# A nanobody against a DUF1292 domain-containing protein

The target was a DUF1292 domain-containing protein from Bacillales.

Target sequence: MNETYRETSGLTEAFGPDLILEDERGHEEHYRVVTEMEIDQQHYAVLRLHGDPDEEAFLFRVVPDGDGFIVEDVEDDDEWERAAEVYRQIVCRH

Starting nanobody, numbered sequentially along the chain: QVQLVESGGSLVQPGGSLRLSCAASGRTSSLLAMGWFRQAPGKEREFVAAIRLGSGSTNYADSAKGRFTLSRDNTKNTVYLQMNSLKPDDTAVYYCAAVELIPKNWRPRFFAYWGQGTQVTVSS

Predicted structure:
Amino acid sequence: MNETYRETSGLTEAFGPDLILEDERGHEEHYRVVTEMEIDQQHYAVLRLHGDPDEEAFLFRVVPDGDGFIVEDVEDDDEWERAAEVYRQIVCRH
Amino acid sequence: QVQLVESGGSLVQPGGSLRLSCAASGRTSSLLAMGWFRQAPGKEREFVAAIRLGSGSTNYADSAKGRFTLSRDNTKNTVYLQMNSLKPDDTAVYYCAAVELIPKNWRPRFFAYWGQGTQVTVSS
């Protein structure tokens, strides 16, 4: 099965691989960009929480917002599953 | 990739106990969660329990709470499901599953790797 996608680096090139985002309680969290990808012109990123001993990785949609960006949850299950499958194919190539 | 092998399925009497094992091999360093699902004849595969491999945090289906305990041995890339107070309704093929991203929720569609299953039969 061939998935149509493009591994990208736009977020990393614009802001570096380390991002500071707010959690739900207003605390700033430092994330590391693990992977960026574009699927059907939608930009996604897999981010790992920096300094977390669990090194958990999460999938987000990335949307331009002025000169910056917004990181959004992927609430649609089909969209999440498709993006996660692309990520898995990227990981498997290594 | 990642291969998952379940073991420990058996025939057991109601009220009995059983311990299932799932050994992961291959590219296991990329795995972030593992879990157990089960499928009884004529029913859909359903979530039983999952563990986050970093933190050890566990989640259980309502049917498993208080009776089943999920644990791990990261040195052997193995997770265990201790099943106590078994009931005939627990009869199913039990599947190990694993994933490289923390999923939105513990539904089968969000897990990437699956074992072949091990049969658990609870009957007098």

All structures and binding outcomes described here were predicted by computation, and none was measured in an assay.

## Around the target's Asp54 and Asp77

Step 1 made two changes to the nanobody, S55L and P103S. The backbone of Ser55, in CDR2, had hydrogen-bonded to target Asp54, while Pro103, in CDR3, had grazed target Trp80. The calculation disfavored the pair, and the starting sequence remained the working design. No reliable binding arrangement emerged, so the cause could not be traced to either change.

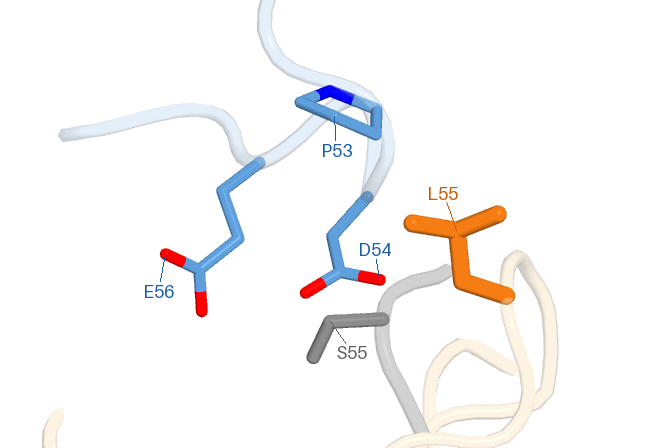
S55L near target Pro53, Asp54 and Glu56, with the old side chain gray, the new one orange and target residues blue. Each close-up shows one of several predicted models, with close polar atoms joined by dashes; a bond that most other predictions lack is treated as absent in the text.

Step 2 combined S30M, S55Y and K104I. Ser30, in CDR1, had brushed target Val91, and Ser55 had its bond to target Asp54. Lys104, in CDR3, had hydrogen-bonded to the target backbone at Val74 and Glu75, formed a salt bridge with Asp77 and rested against Trp80. The variant ranked lower and could not be placed with confidence. Isoleucine cannot make lysine's polar bonds, a plausible but untested explanation.

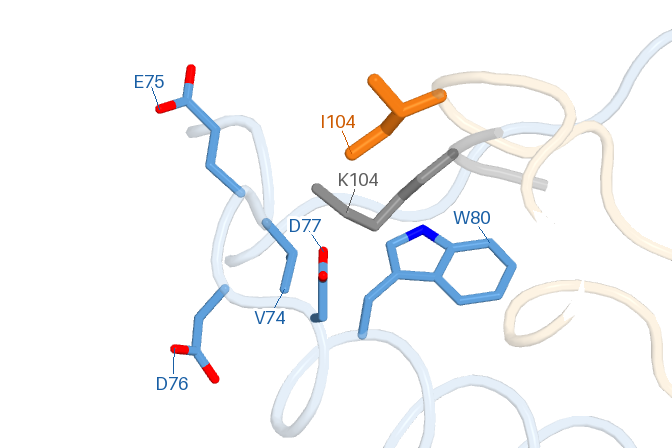
K104I beside target Val74, Glu75, Asp77 and Trp80.

Step 3 tried G54D alone, where the binder's Gly54 had lightly touched the target's Asp54. The result was a predicted loss, with no dependable model of the complex. A carboxylate may have been repelled by this acidic target loop.

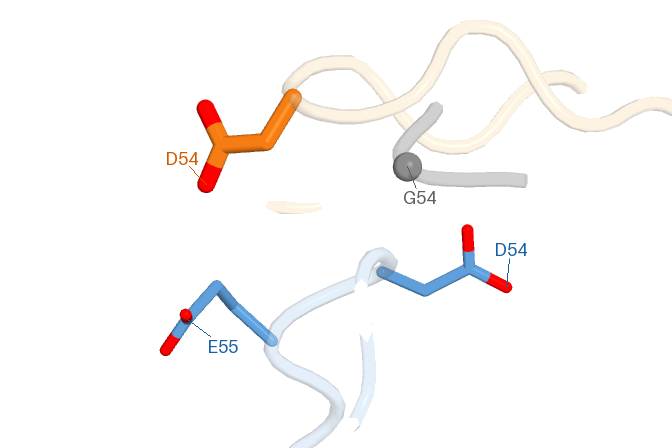
G54D next to target Asp54 and Glu55.

Step 4 introduced P103R, R107Q and F110Y in CDR3. Pro103 had skimmed target Trp80, Arg107 had formed a salt bridge with target Asp77, and Phe110 had lain against both. This variant was strongly favored by the calculation and became the working design.

Arg103 now hydrogen-bonded to the target backbone at Val74 and Glu75, paired with Asp77 and leaned on Trp80. Neighboring Lys104 gave up target Val74 and Trp80 but gained a salt bridge to Glu75. Tyr110 kept phenylalanine's packing and added a hydrogen bond to target Asp77, which Gln107 hardly reached. Arginine's charged tip and tyrosine's hydroxyl probably suited this acidic patch, although their separate contributions were unknown.

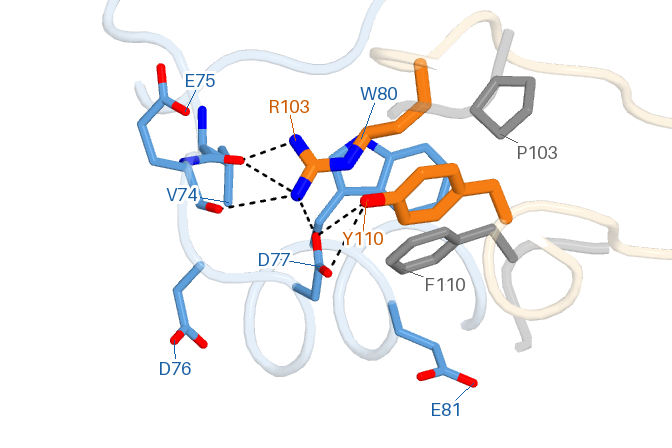
P103R and F110Y among target Val74, Glu75, Asp77 and Trp80.

## Along the target's Glu56 and Ala57

Step 5 made the change L32I in CDR1, where leucine had nestled against target Glu56 and Ala57. It underperformed in silico. Ile32 made only glancing contacts from target Asp54 to Ala57, and elsewhere binder Tyr113 left target Arg88 while binder Leu101 reached target Leu59. Branching closer to the backbone may have prevented leucine's snug fit.

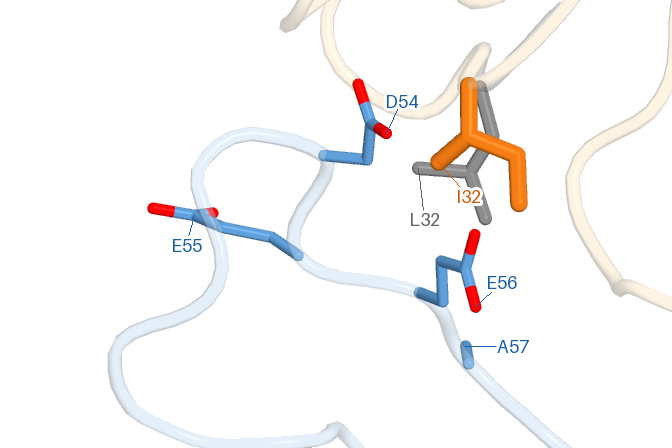
L32I facing target Asp54, Glu55, Glu56 and Ala57.

Step 6 brought together E100Y, I102N and A112W in CDR3. Glu100 and Ala112 had both grazed target Arg88, and Glu100 also Ala57. Ile102 had sat against target Glu56 and Phe58, sharing a backbone hydrogen bond with Ala57. A large predicted loss followed, and the binder's position became uncertain. Crowding by the new aromatic rings or a polar asparagine beside target Phe58 could have been responsible.

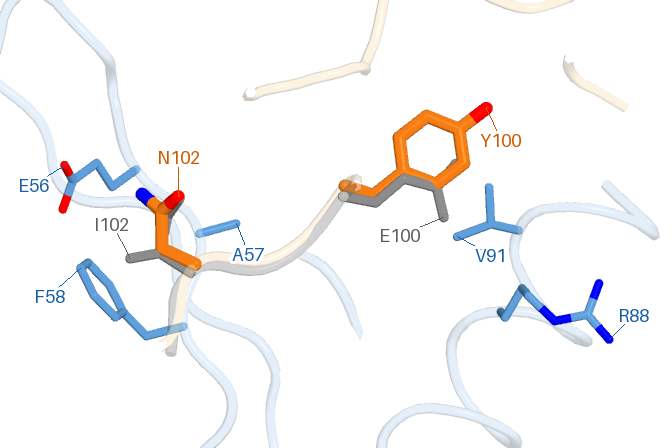
I102N and E100Y near target Glu56, Ala57, Phe58 and Arg88.

Step 7 tested L32S, S55A and I102F. Leu32 had contacted target Glu56 and Ala57, Ser55 had bonded to target Asp54 through backbone and side chain, and Ile102 had lain along target Glu56 to Phe58. The variant was expected to be a weaker binder.

Phe102 preserved isoleucine's contacts, but Ser32 made no lasting ones. Ala55 kept the backbone bond and engaged target Pro53, while binder Gly56 and Ser57 gained bonds to target Asp54. Binder Glu100 settled against target Arg88, and Lys104 lost its salt bridge to target Asp77. The new contacts apparently did not make up for those lost.

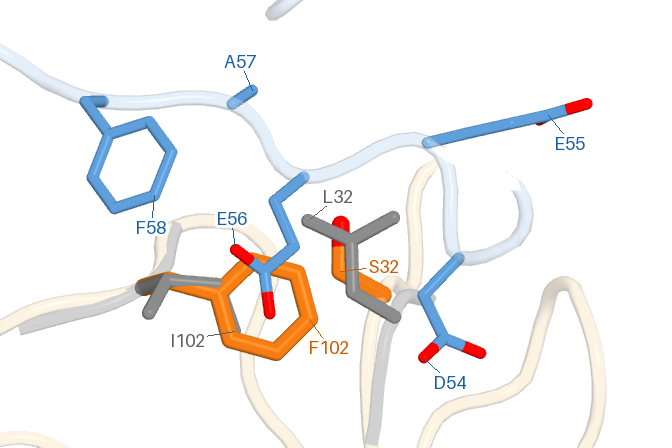
I102F and L32S along the target from Asp54 to Phe58.

Step 8 comprised L32F, S55G and Y110N. Leu32 and Ser55 had held the target's Asp54 to Ala57 stretch, while Tyr110 had bonded to target Asp77 and covered Trp80. The design ranked far lower and yielded no trustworthy complex. Removing the ring from target Trp80 may have mattered, as may either accompanying change.

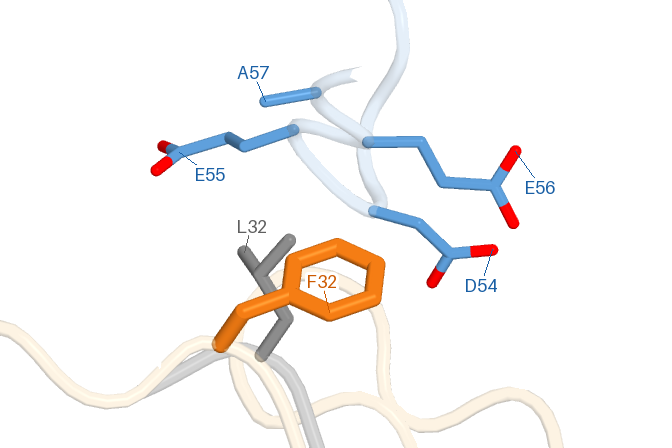
L32F beside target Asp54, Glu55, Glu56 and Ala57.

Step 9 applied R52K, L101Y and K104L. Arg52, in CDR2, had touched target Asp54 and formed a salt bridge with Glu56. Leu101 had occupied a hydrophobic pocket of target Val46, Ala57, Trp80, Ala84 and Tyr87, and Lys104 had paired with target Glu75 and Asp77. The calculation strongly disfavored the set and left its placement unresolved. Tyrosine may have overfilled the pocket, and leucine at 104 could not form salt bridges.

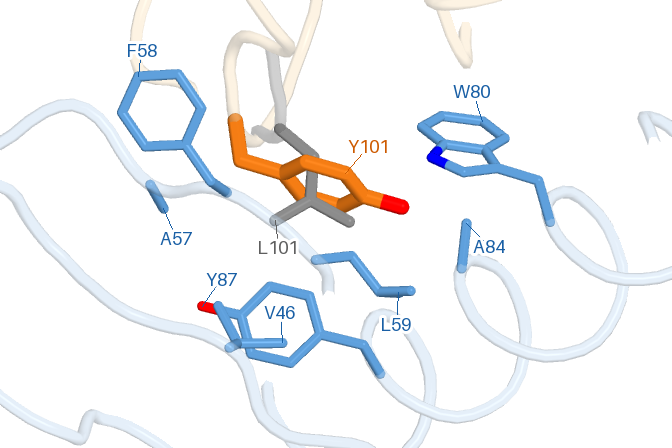
L101Y among target Val46, Ala57, Trp80, Ala84 and Tyr87.

Step 10 paired G54A with I102V. Binder Gly54 had brushed target Pro53 and Asp54, and Ile102 had lain against target Glu56 and Phe58. The variant underperformed by a wide margin in silico, with no convincing bound structure. Valine may have been too short to cover target Phe58, but neither change was tested alone.

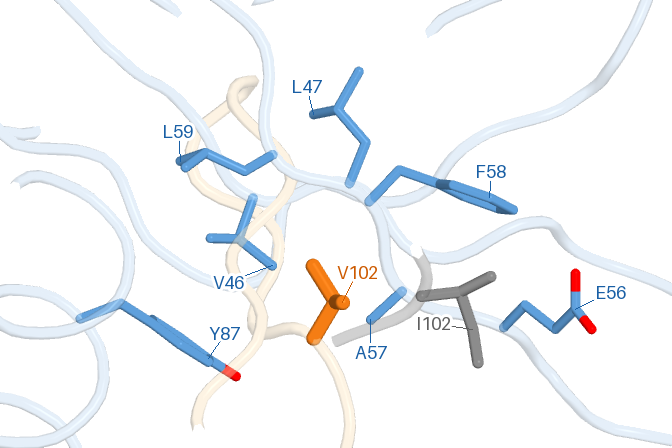
I102V laid onto the earlier design's pose, near target Glu56, Ala57 and Phe58.

## CDR3 across the target's helix and strand

Step 11 made the single change R109K. Arg109 had formed salt bridges with Asp77, Asp78 and Glu81 on the target's helix. The outcome was a large predicted loss. Lys109 still touched target Glu81 but kept a salt bridge only to Asp77. Binder Lys104 also lost its bonds to target Glu75, and binder Arg27 its bond to target Val91. Charge alone seemed insufficient: arginine's broad guanidinium group can span neighboring carboxylates more readily than lysine's amine.

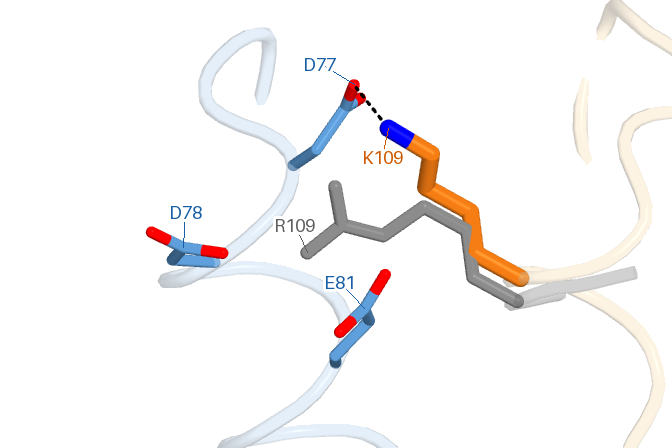
R109K facing target Asp77, Asp78 and Glu81.

Step 12 tried I102M, replacing the isoleucine that had met target Glu56 and Phe58 and bonded to the Ala57 backbone. It ranked higher and became the working design. Met102 kept the same partners, so the contacts did not explain the gain. Its longer, flexible side chain may have fitted the surface more closely.

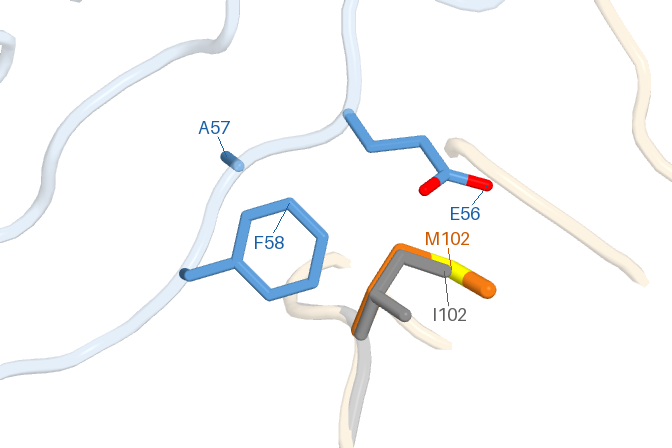
I102M against target Glu56, Ala57 and Phe58.

Step 13 combined V99L and E100D. Val99 had made no persistent target contact, and Glu100 had only skimmed target Ala57, Tyr87, Arg88 and Val91. The pair outperformed the working design in silico and was carried forward. Asp100 pressed against target Arg88 and formed a salt bridge, while binder Tyr113 lost that contact. The shorter acid may have positioned its charge better, though Leu99, still away from the target, could have helped shape the loop.

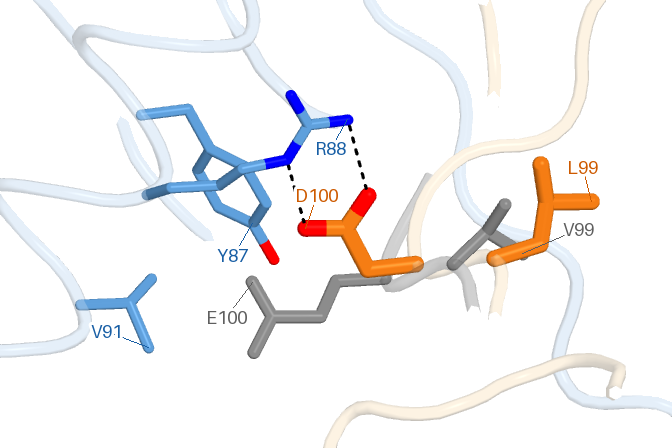
E100D and V99L near target Tyr87, Arg88 and Val91.

Step 14 introduced R103M and K104N. Both original residues had formed salt bridges with target Asp77 and bonded to the Glu75 backbone, with Arg103 also reaching target Val74 and Trp80. The variant was expected to bind more weakly. Met103 retained only the Trp80 contact, and Asn104 had no stable partner. Elsewhere, binder Arg52 lost a salt bridge to target Asp54, and Arg27 regained its bond to target Val91. Removing positive charge from such acidic surroundings was the likely cost.

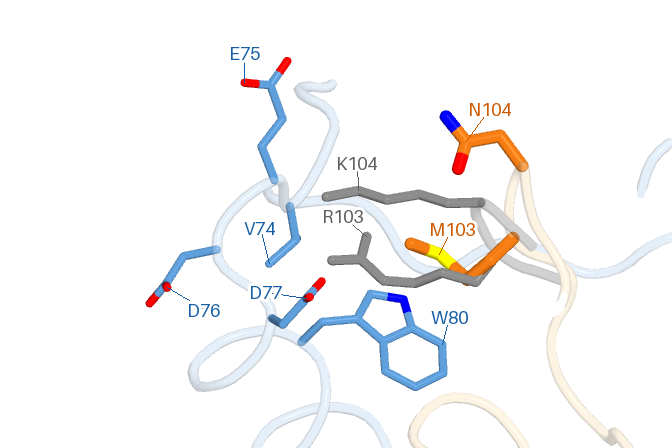
R103M and K104N beside target Val74, Glu75, Asp77 and Trp80.

Step 15 tested Y110R alone, at the tyrosine that had hydrogen-bonded to target Asp77 and rested on Trp80. It ranked far lower, and no credible arrangement was found. Despite the nearby acids, this position appeared to need an aromatic ring more than a positive charge.

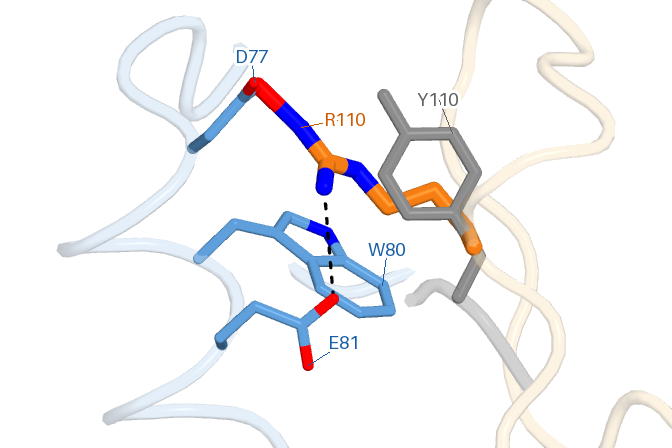
Y110R near target Asp77, Trp80 and Glu81.

## CDR2 at the target's Pro53 and Asp54

Step 16 made the change G54L, where binder Gly54 had lightly touched target Pro53 and Asp54. The ranking was essentially unchanged, and the working design kept glycine. Leu54 lay against target Asp54 and Glu55, so there was room for a larger residue, but a greasy side chain probably gained little from these acidic partners.

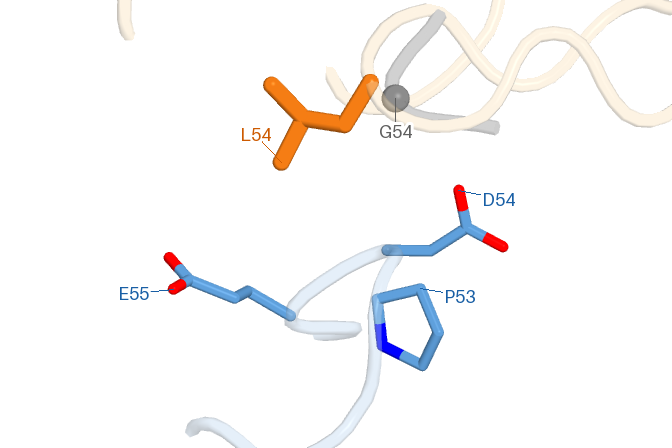
G54L beside target Pro53, Asp54 and Glu55.

## The interface as a whole

The best design came from step 13 and carried V99L, E100D, I102M, P103R, R107Q and F110Y. It ranked far higher than the start, with a confidently predicted interface.

Final sequence: QVQLVESGGSLVQPGGSLRLSCAASGRTSSLLAMGWFRQAPGKEREFVAAIRLGSGSTNYADSAKGRFTLSRDNTKNTVYLQMNSLKPDDTAVYYCAALDLMRKNWQPRYFAYWGQGTQVTVSS

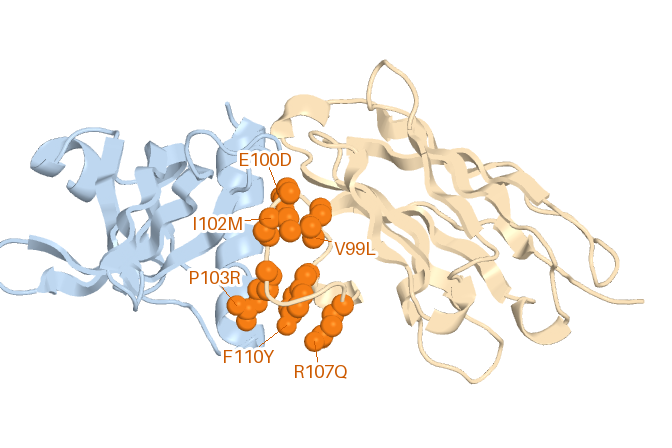
The final complex, with the target pale blue, the binder pale orange and side chains that differ from the start as orange spheres.

The predictions favored a hydrophobic center flanked by complementary charges. Binder Leu101 filled the pocket between the target's strands and helix, with Met102 beside target Phe58 and Leu32 against target Glu56 and Ala57. The target's acidic patch of Glu75, Asp77, Asp78 and Glu81 was best served by binder Arg103, Lys104 and Arg109, alongside aromatic Tyr110 on target Trp80. On the other flanks, binder Asp100 matched target Arg88, while Arg52 and Ser55 supplied positive charge and hydrogen bonds around target Asp54 and Glu56.

Single changes argued against lysine at binder position 109, arginine at 110, isoleucine at 32 and aspartate at 54. Combined changes suggested, less firmly, avoiding neutral residues at 104, a bulky ring at 101, and a short or polar side chain at 102.